# A minibinder for D,D-heptose 1,7-bisphosphate phosphatase, swap by swap

Our target was D,D-heptose 1,7-bisphosphate phosphatase from Bacillota.

Target sequence: MNIQAVFIDRDGTIGGSDKVIYPGEFELFPYVAESVQLLKKSGILICSFTNQPGISKGESTFQRFETELKDFGFDKIYLCPHQHNEGCICRKPSPAMLENAAKENSLDLKKCVVIGDRWTDMLAADEVGCIKILVKTGSGKETFDKYKNNGFFGRWEEVKPDYVAEDLNEAVKWLMATL

Starting binder: MEELIEILENLYDDDSEELNDMVDNALSYVEKVQDKLEKGEPVDLEIVMEKLKQIFEQFLQFIKKVSQ

Folding the sequences together gives this model.
């Protein structure tokens, strides 16, 4: 299998919790450096994929998130800075950030992976045909419980993860084993 | 169903990503039912009422969580 890129959510997926934590206070889970190294050794483009409404609220900046994510080893930074009421086109579950990444980096999205802890990650990925990995860190255990207990409705119930992992480390190891 | 859609759309809260996800999830179903009704397509009332009950229960659990 030839995976071109992975799109990885920030909050609850690589560190922190299901609550908002800005650069400066955000801490990675212990295994994330290993996970990033495995992806880099395989030549896979590592992209962030995050909603950060704190930017438009004036509580942080794009540059602070960009610096943080680059320091963690991300190659490309995709984030939506908007609050819900701004009517933007980029906030997940919109696939727009994935589509922009594909255009900018000449990617086939069907050869890309989305890893996240919320169902909006799965919805965005499904819309464009990415491989979908749900992690159970952050909000992910609650997300998985809703999935298993028919807690999603309408279009949301039409989406399934391709794999459900306990954390990012398991997700990346599964992906490496299927290459 | 138009009135329920309007009620749901007024629940969005800039400070709660969880609530906003719940509203979007609920709207995806309620708007689907409204579209079927406008097109004259069959709608199973028992299924609709069960789905609405589950949606309501999610909002109730959210209210309990933030009140603690």

Every structure and binding outcome here was predicted by computation, and none was measured.

## The binder's second helix and its neighbours

We began with E17S/E18R/K32Y, which appeared to impair modelled binding. The binder's E18 had sat near the like-charged target E142, and arginine turned that into a salt bridge, while positions 17 and 32 only grazed the target. However, binder D21 lost its packing against target W156, perhaps offsetting the gain.

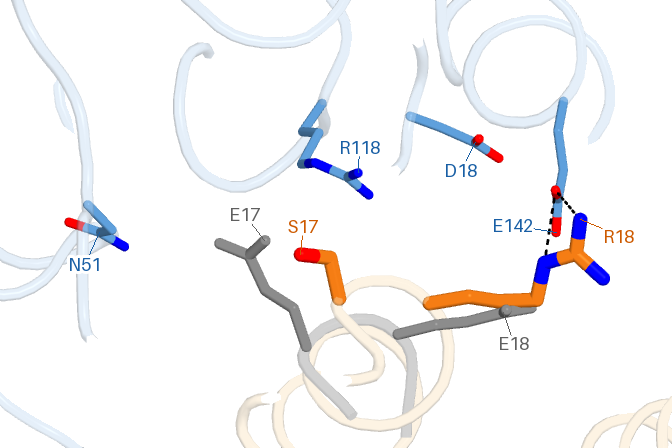
E18R and E17S near target D18, N51, R118 and E142, with old side chains gray, new ones orange and target residues blue. In every panel, a dashed line is a polar contact in that particular model; the discussion ignores those that don't recur across predictions.

With D24L/Q54M, the starting design was predicted to bind better, and this variant became the incumbent. Leucine took over aspartate's contact with target W156, while methionine kept glutamine's contact with target F153 and added N150. Nonpolar side chains plausibly suited those aromatic rings, though neither swap was tested alone.

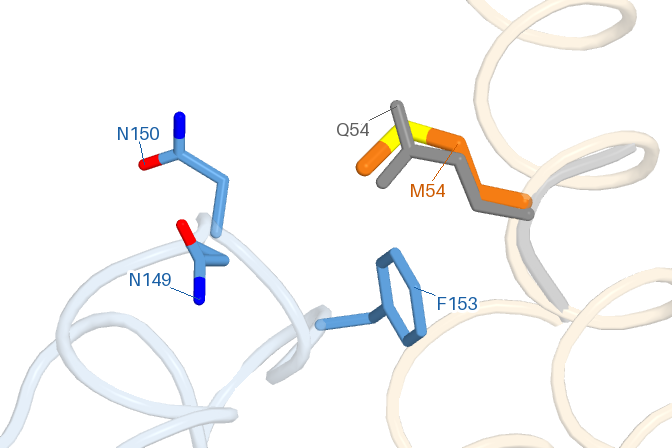
Q54M beside target N149, N150 and F153.

The Y12E/L24D/E31Y variant underperformed the incumbent in predicted binding. Both new carboxylates hydrogen-bonded to target H84, and position 31 had no lasting contact before or after. Those bonds apparently could not make up for putting a charge back against target W156.

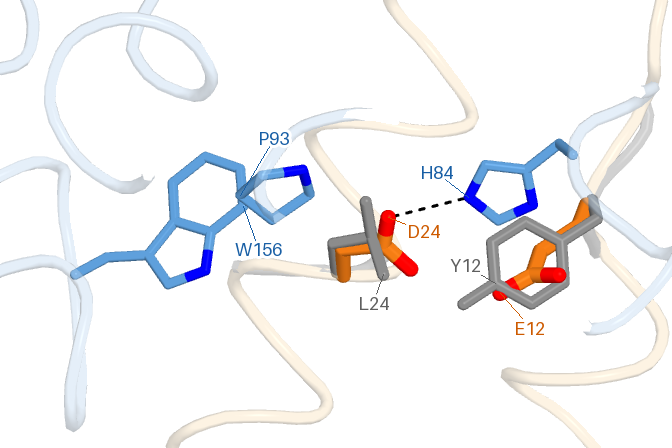
L24D and Y12E with target H84, P93 and W156.

Next came N25P/E31Y/M54K, which appeared to impair modelled binding severely. Proline gave up asparagine's hydrogen bonds to the target backbone at G151 and F153, and may have strained the helix. Lysine lost methionine's contact with target N150, and position 31 again stayed out of the interface.

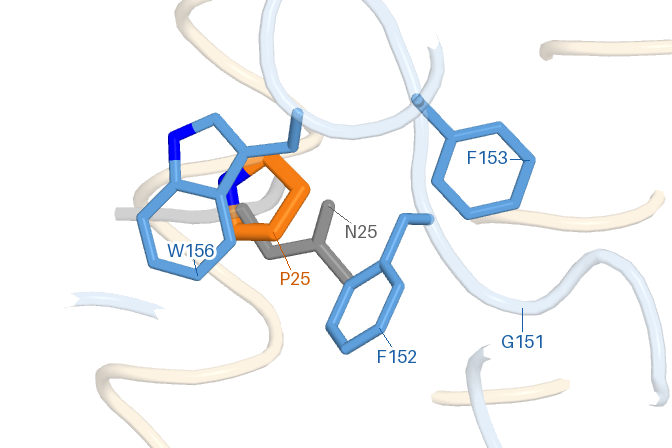
N25P beside target G151, F152, F153 and W156.

With Y12F/N25S/L45M, the binder was predicted to bind better, and all three swaps entered the incumbent. Phenylalanine still rested on target H84, and position 45 made no stable contact. Serine kept the hydrogen bond to target F153 but let go of G151 and F152. Meanwhile binder S28 moved its hydrogen bond along the target backbone from F153 to R155, so a smaller residue at 25 may have let the helix settle differently.

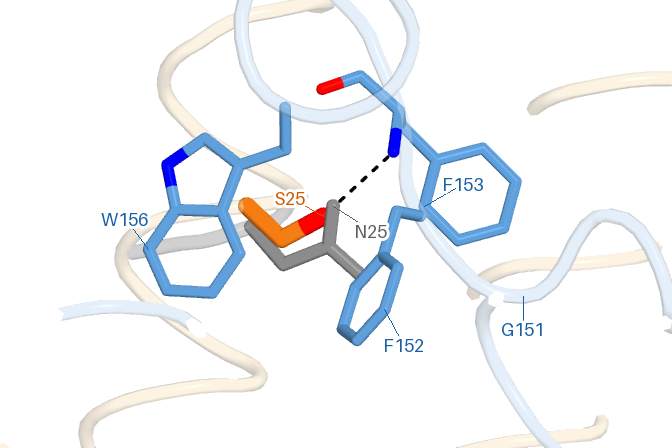
N25S beside target G151, F152, F153 and W156.

## Along the target's F153–W156 stretch

The L24N/S25V/S28M variant fell far below the incumbent in predicted binding. The swaps removed a leucine lying against target P93 and W156, along with the serine hydroxyls that bonded to the target backbone. The binder could not be placed reliably, so its new contacts were unknown.

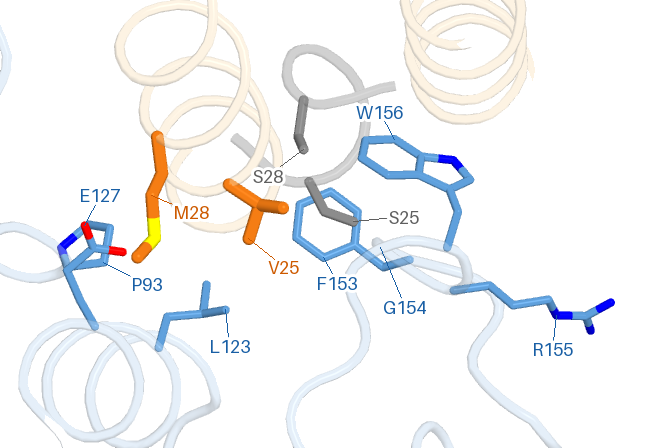
S25V and S28M with target P93, L123, E127 and F153 through W156.

We then modelled D15S/S28V, which appeared to weaken binding greatly. Binder D15 had formed a salt bridge with target K57, and valine lacked the hydroxyl that S28 offered to target R155. Either loss could have mattered, but no dependable complex emerged to inspect.

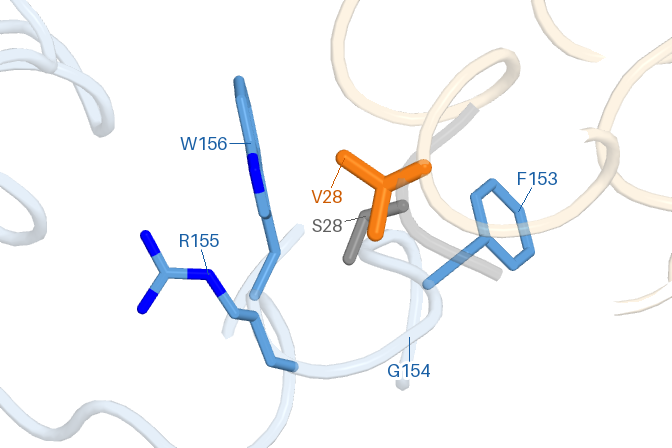
S28V with target F153, G154, R155 and W156.

With S25L/S28E/I55V, the binder was expected to bind far worse. Leucine lay against target F152, F153 and W156, glutamate formed a salt bridge with R155 and a hydrogen bond to W156, and valine kept isoleucine's contact with F153. That sounded attractive, yet the serines' bonds to the target backbone were gone, suggesting that a close polar fit mattered more than added bulk.

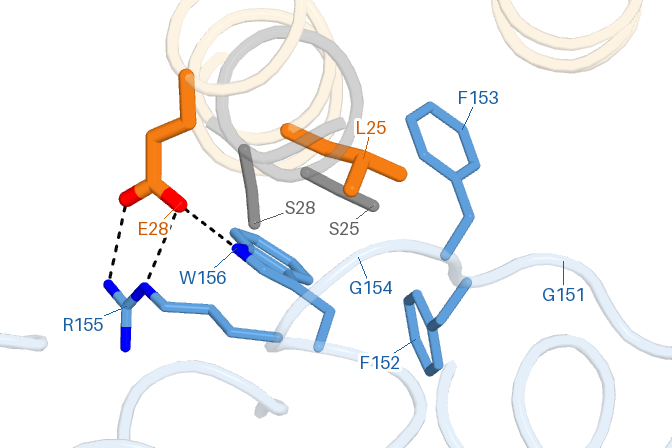
S25L and S28E along target G151 through W156.

The E18Y/S28L/M54S variant trailed the incumbent badly in computed binding, and its placement was uncertain. Leucine could not supply serine's bond to target R155, and serine at 54 was probably too short to cover target N150 and F153 as methionine had.

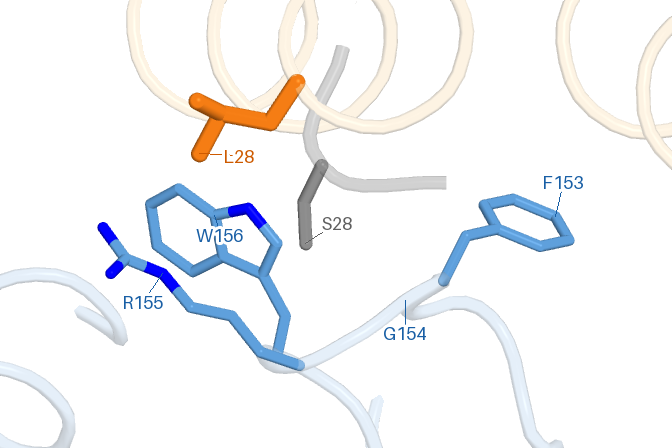
S28L with target F153, G154, R155 and W156.

## The target's aromatic rings and their charged surroundings

Next we modelled D15N/L24Y/M54E, and it appeared to impair binding. Asparagine lost the salt bridge to target K57, tyrosine touched target W156 but not P93, and glutamate touched target F153 but not N150. Each swap gave something up, so none could be singled out.

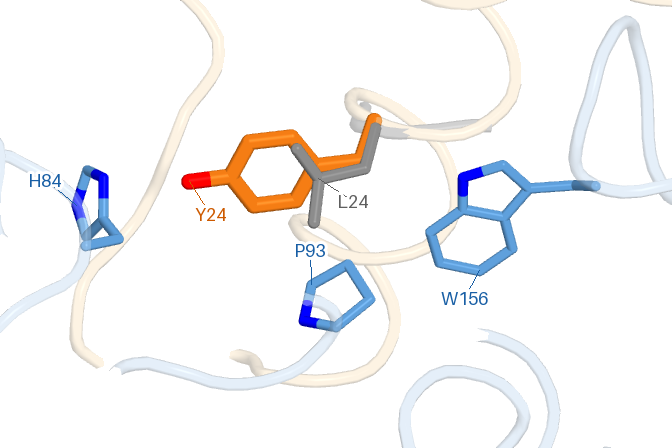
L24Y with target H84, P93 and W156.

With F12Y/E18Q, the binder was predicted to bind worse. Tyrosine stayed on target H84, and glutamine replaced the like-charge pairing with target E142 by a hydrogen bond. The contacts did not explain this result.

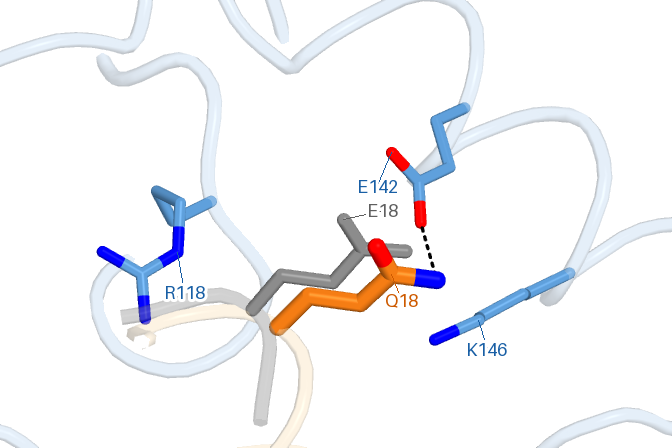
E18Q near target R118, E142 and K146.

The Y29I/M54Y variant greatly underperformed the incumbent in predicted binding. Binder Y29 had covered target F153 and G154, with M54 also against F153. Removing one ring and adding another may have spoiled that fit, although there was no trustworthy arrangement to confirm it.

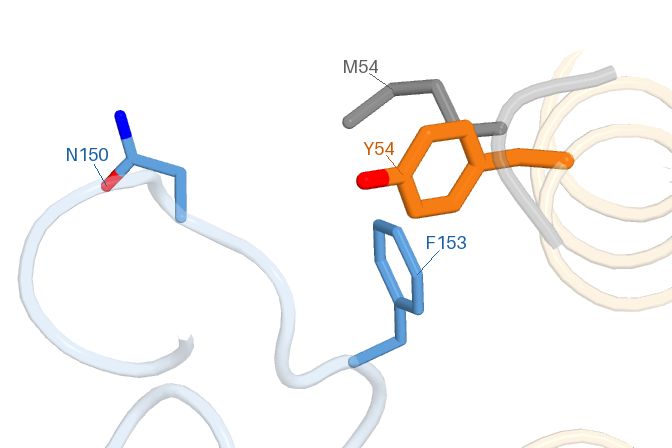
M54Y beside target N150 and F153.

Then came F12T/D21W, which appeared to reduce modelled binding sharply. Threonine lost the ring's contact with target H84. Tryptophan spread over target R118, T120 and W156, but forfeited aspartate's salt bridge to R118. The binder's loop contacts also shifted, with D13 replacing D15 at target K57. The extra packing seemingly did not compensate.

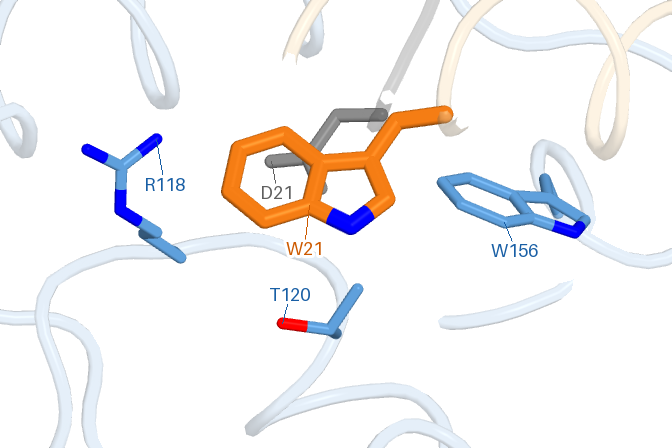
D21W with target R118, T120 and W156.

With D14N/E18L/Q58E, the binder was expected to bind much worse. Position 14 lost its hold on target Q83 and H84, and binder F12 came off H84 too. Leucine only brushed target E142, while position 58 traded a hydrogen bond to the target's G151 backbone for a salt bridge with K146. A loosened binder loop was one plausible cause.

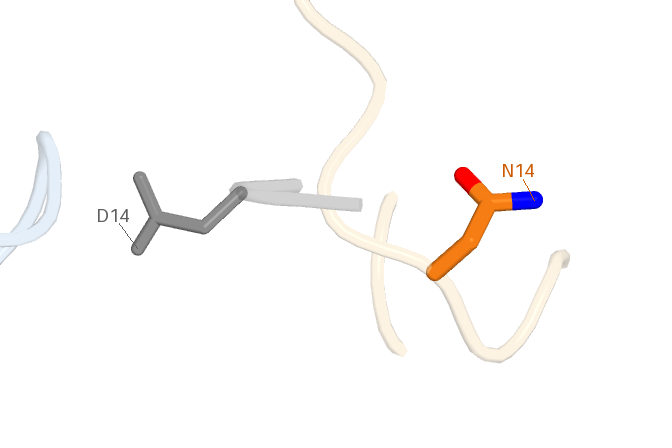
D14N, with the old binder laid onto the new pose and no target residue near enough to draw.

## The patch around target P93 and W156

The L24D/S25N variant lagged far behind the incumbent in predicted binding. Restoring these starting residues recovered asparagine's bond to target G151, but cost the contact with target P93 and sent binder S28 back from target R155 to F153. That suggested L24 and S25 together supported the more favorable seating.

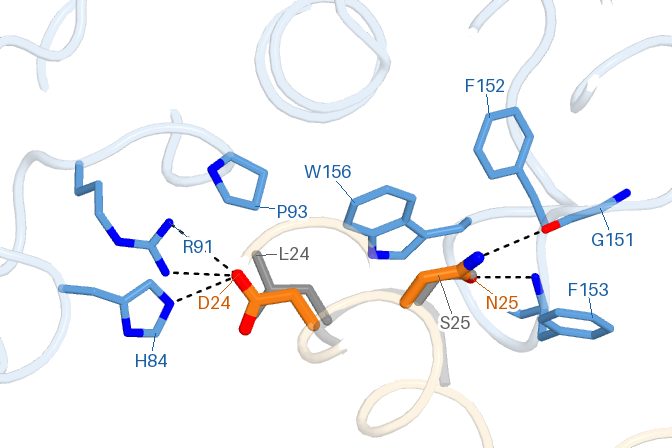
S25N and L24D with target H84, R91, P93, G151, F152, F153 and W156.

We modelled F12H/L24A next, and it appeared to weaken binding. Histidine left target H84 and merely skimmed N85, while alanine reached target W156 but not P93. Reduced nonpolar packing was a likely explanation.

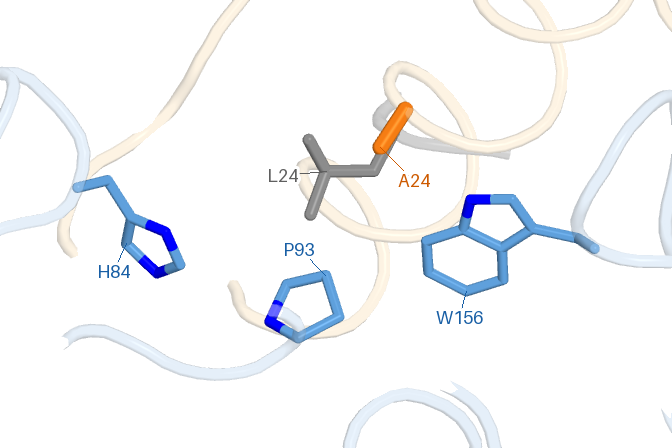
L24A with target H84, P93 and W156.

With L24I/I55V, the binder was predicted to bind far worse. Isoleucine kept target W156 but exchanged P93 for H84, and valine remained on target F153. Side-chain shape may have mattered, but these modest contact changes did not account for so large a drop.

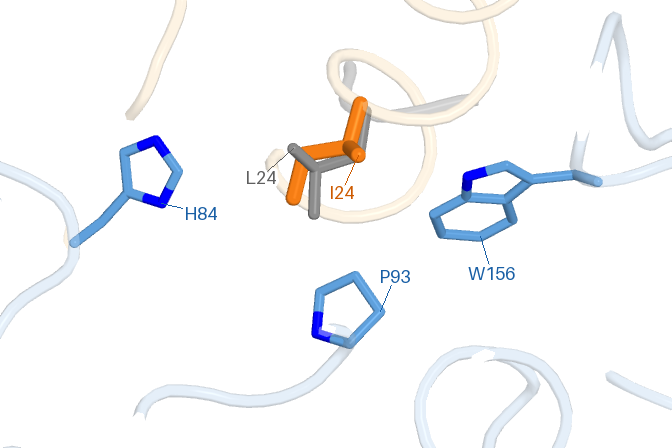
L24I with target H84, P93 and W156.

## The interface as a whole

The best design carried Y12F/D24L/N25S/L45M/Q54M. Its interface was modelled with confidence, and its predicted binding was far better than the starting design's.

Final binder: MEELIEILENLFDDDSEELNDMVLSALSYVEKVQDKLEKGEPVDMEIVMEKLKMIFEQFLQFIKKVSQ

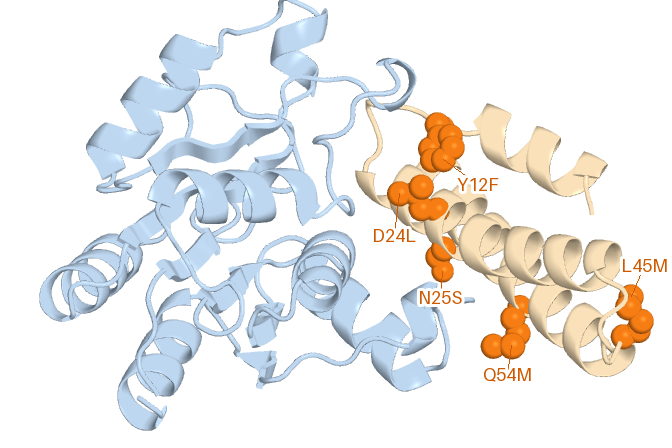
The final complex, with the target pale blue, the binder pale orange and side chains changed from the start as orange spheres.

So what did this target want? Swaps always came in groups, which made each positional lesson an inference. The predictions favored nonpolar packing on the target's rings: binder F12 on H84, L24 on P93 and W156, and Y29, M54 and I55 around F153. Among these, they favored small serines at binder positions 25 and 28, hydrogen-bonded to the target backbone.

Around that core, the favored design kept polar anchors: binder D14 and Q58 bonded to the target backbone at H84 and G151, while binder D15, D21, K32 and K51 paired with target K57, R118, E158 and E157, respectively. Binder M45 had no evident interface role.

The predictions disfavored variants with larger residues at binder positions 25 or 28, replacements for L24 or M54, valine at 55, or loss of the anchoring aspartates. Even relieving the like-charge pairing at binder E18 never came with a predicted gain. Above all, they favored preserving the close fit along target F153 to W156 over adding salt bridges or bulk.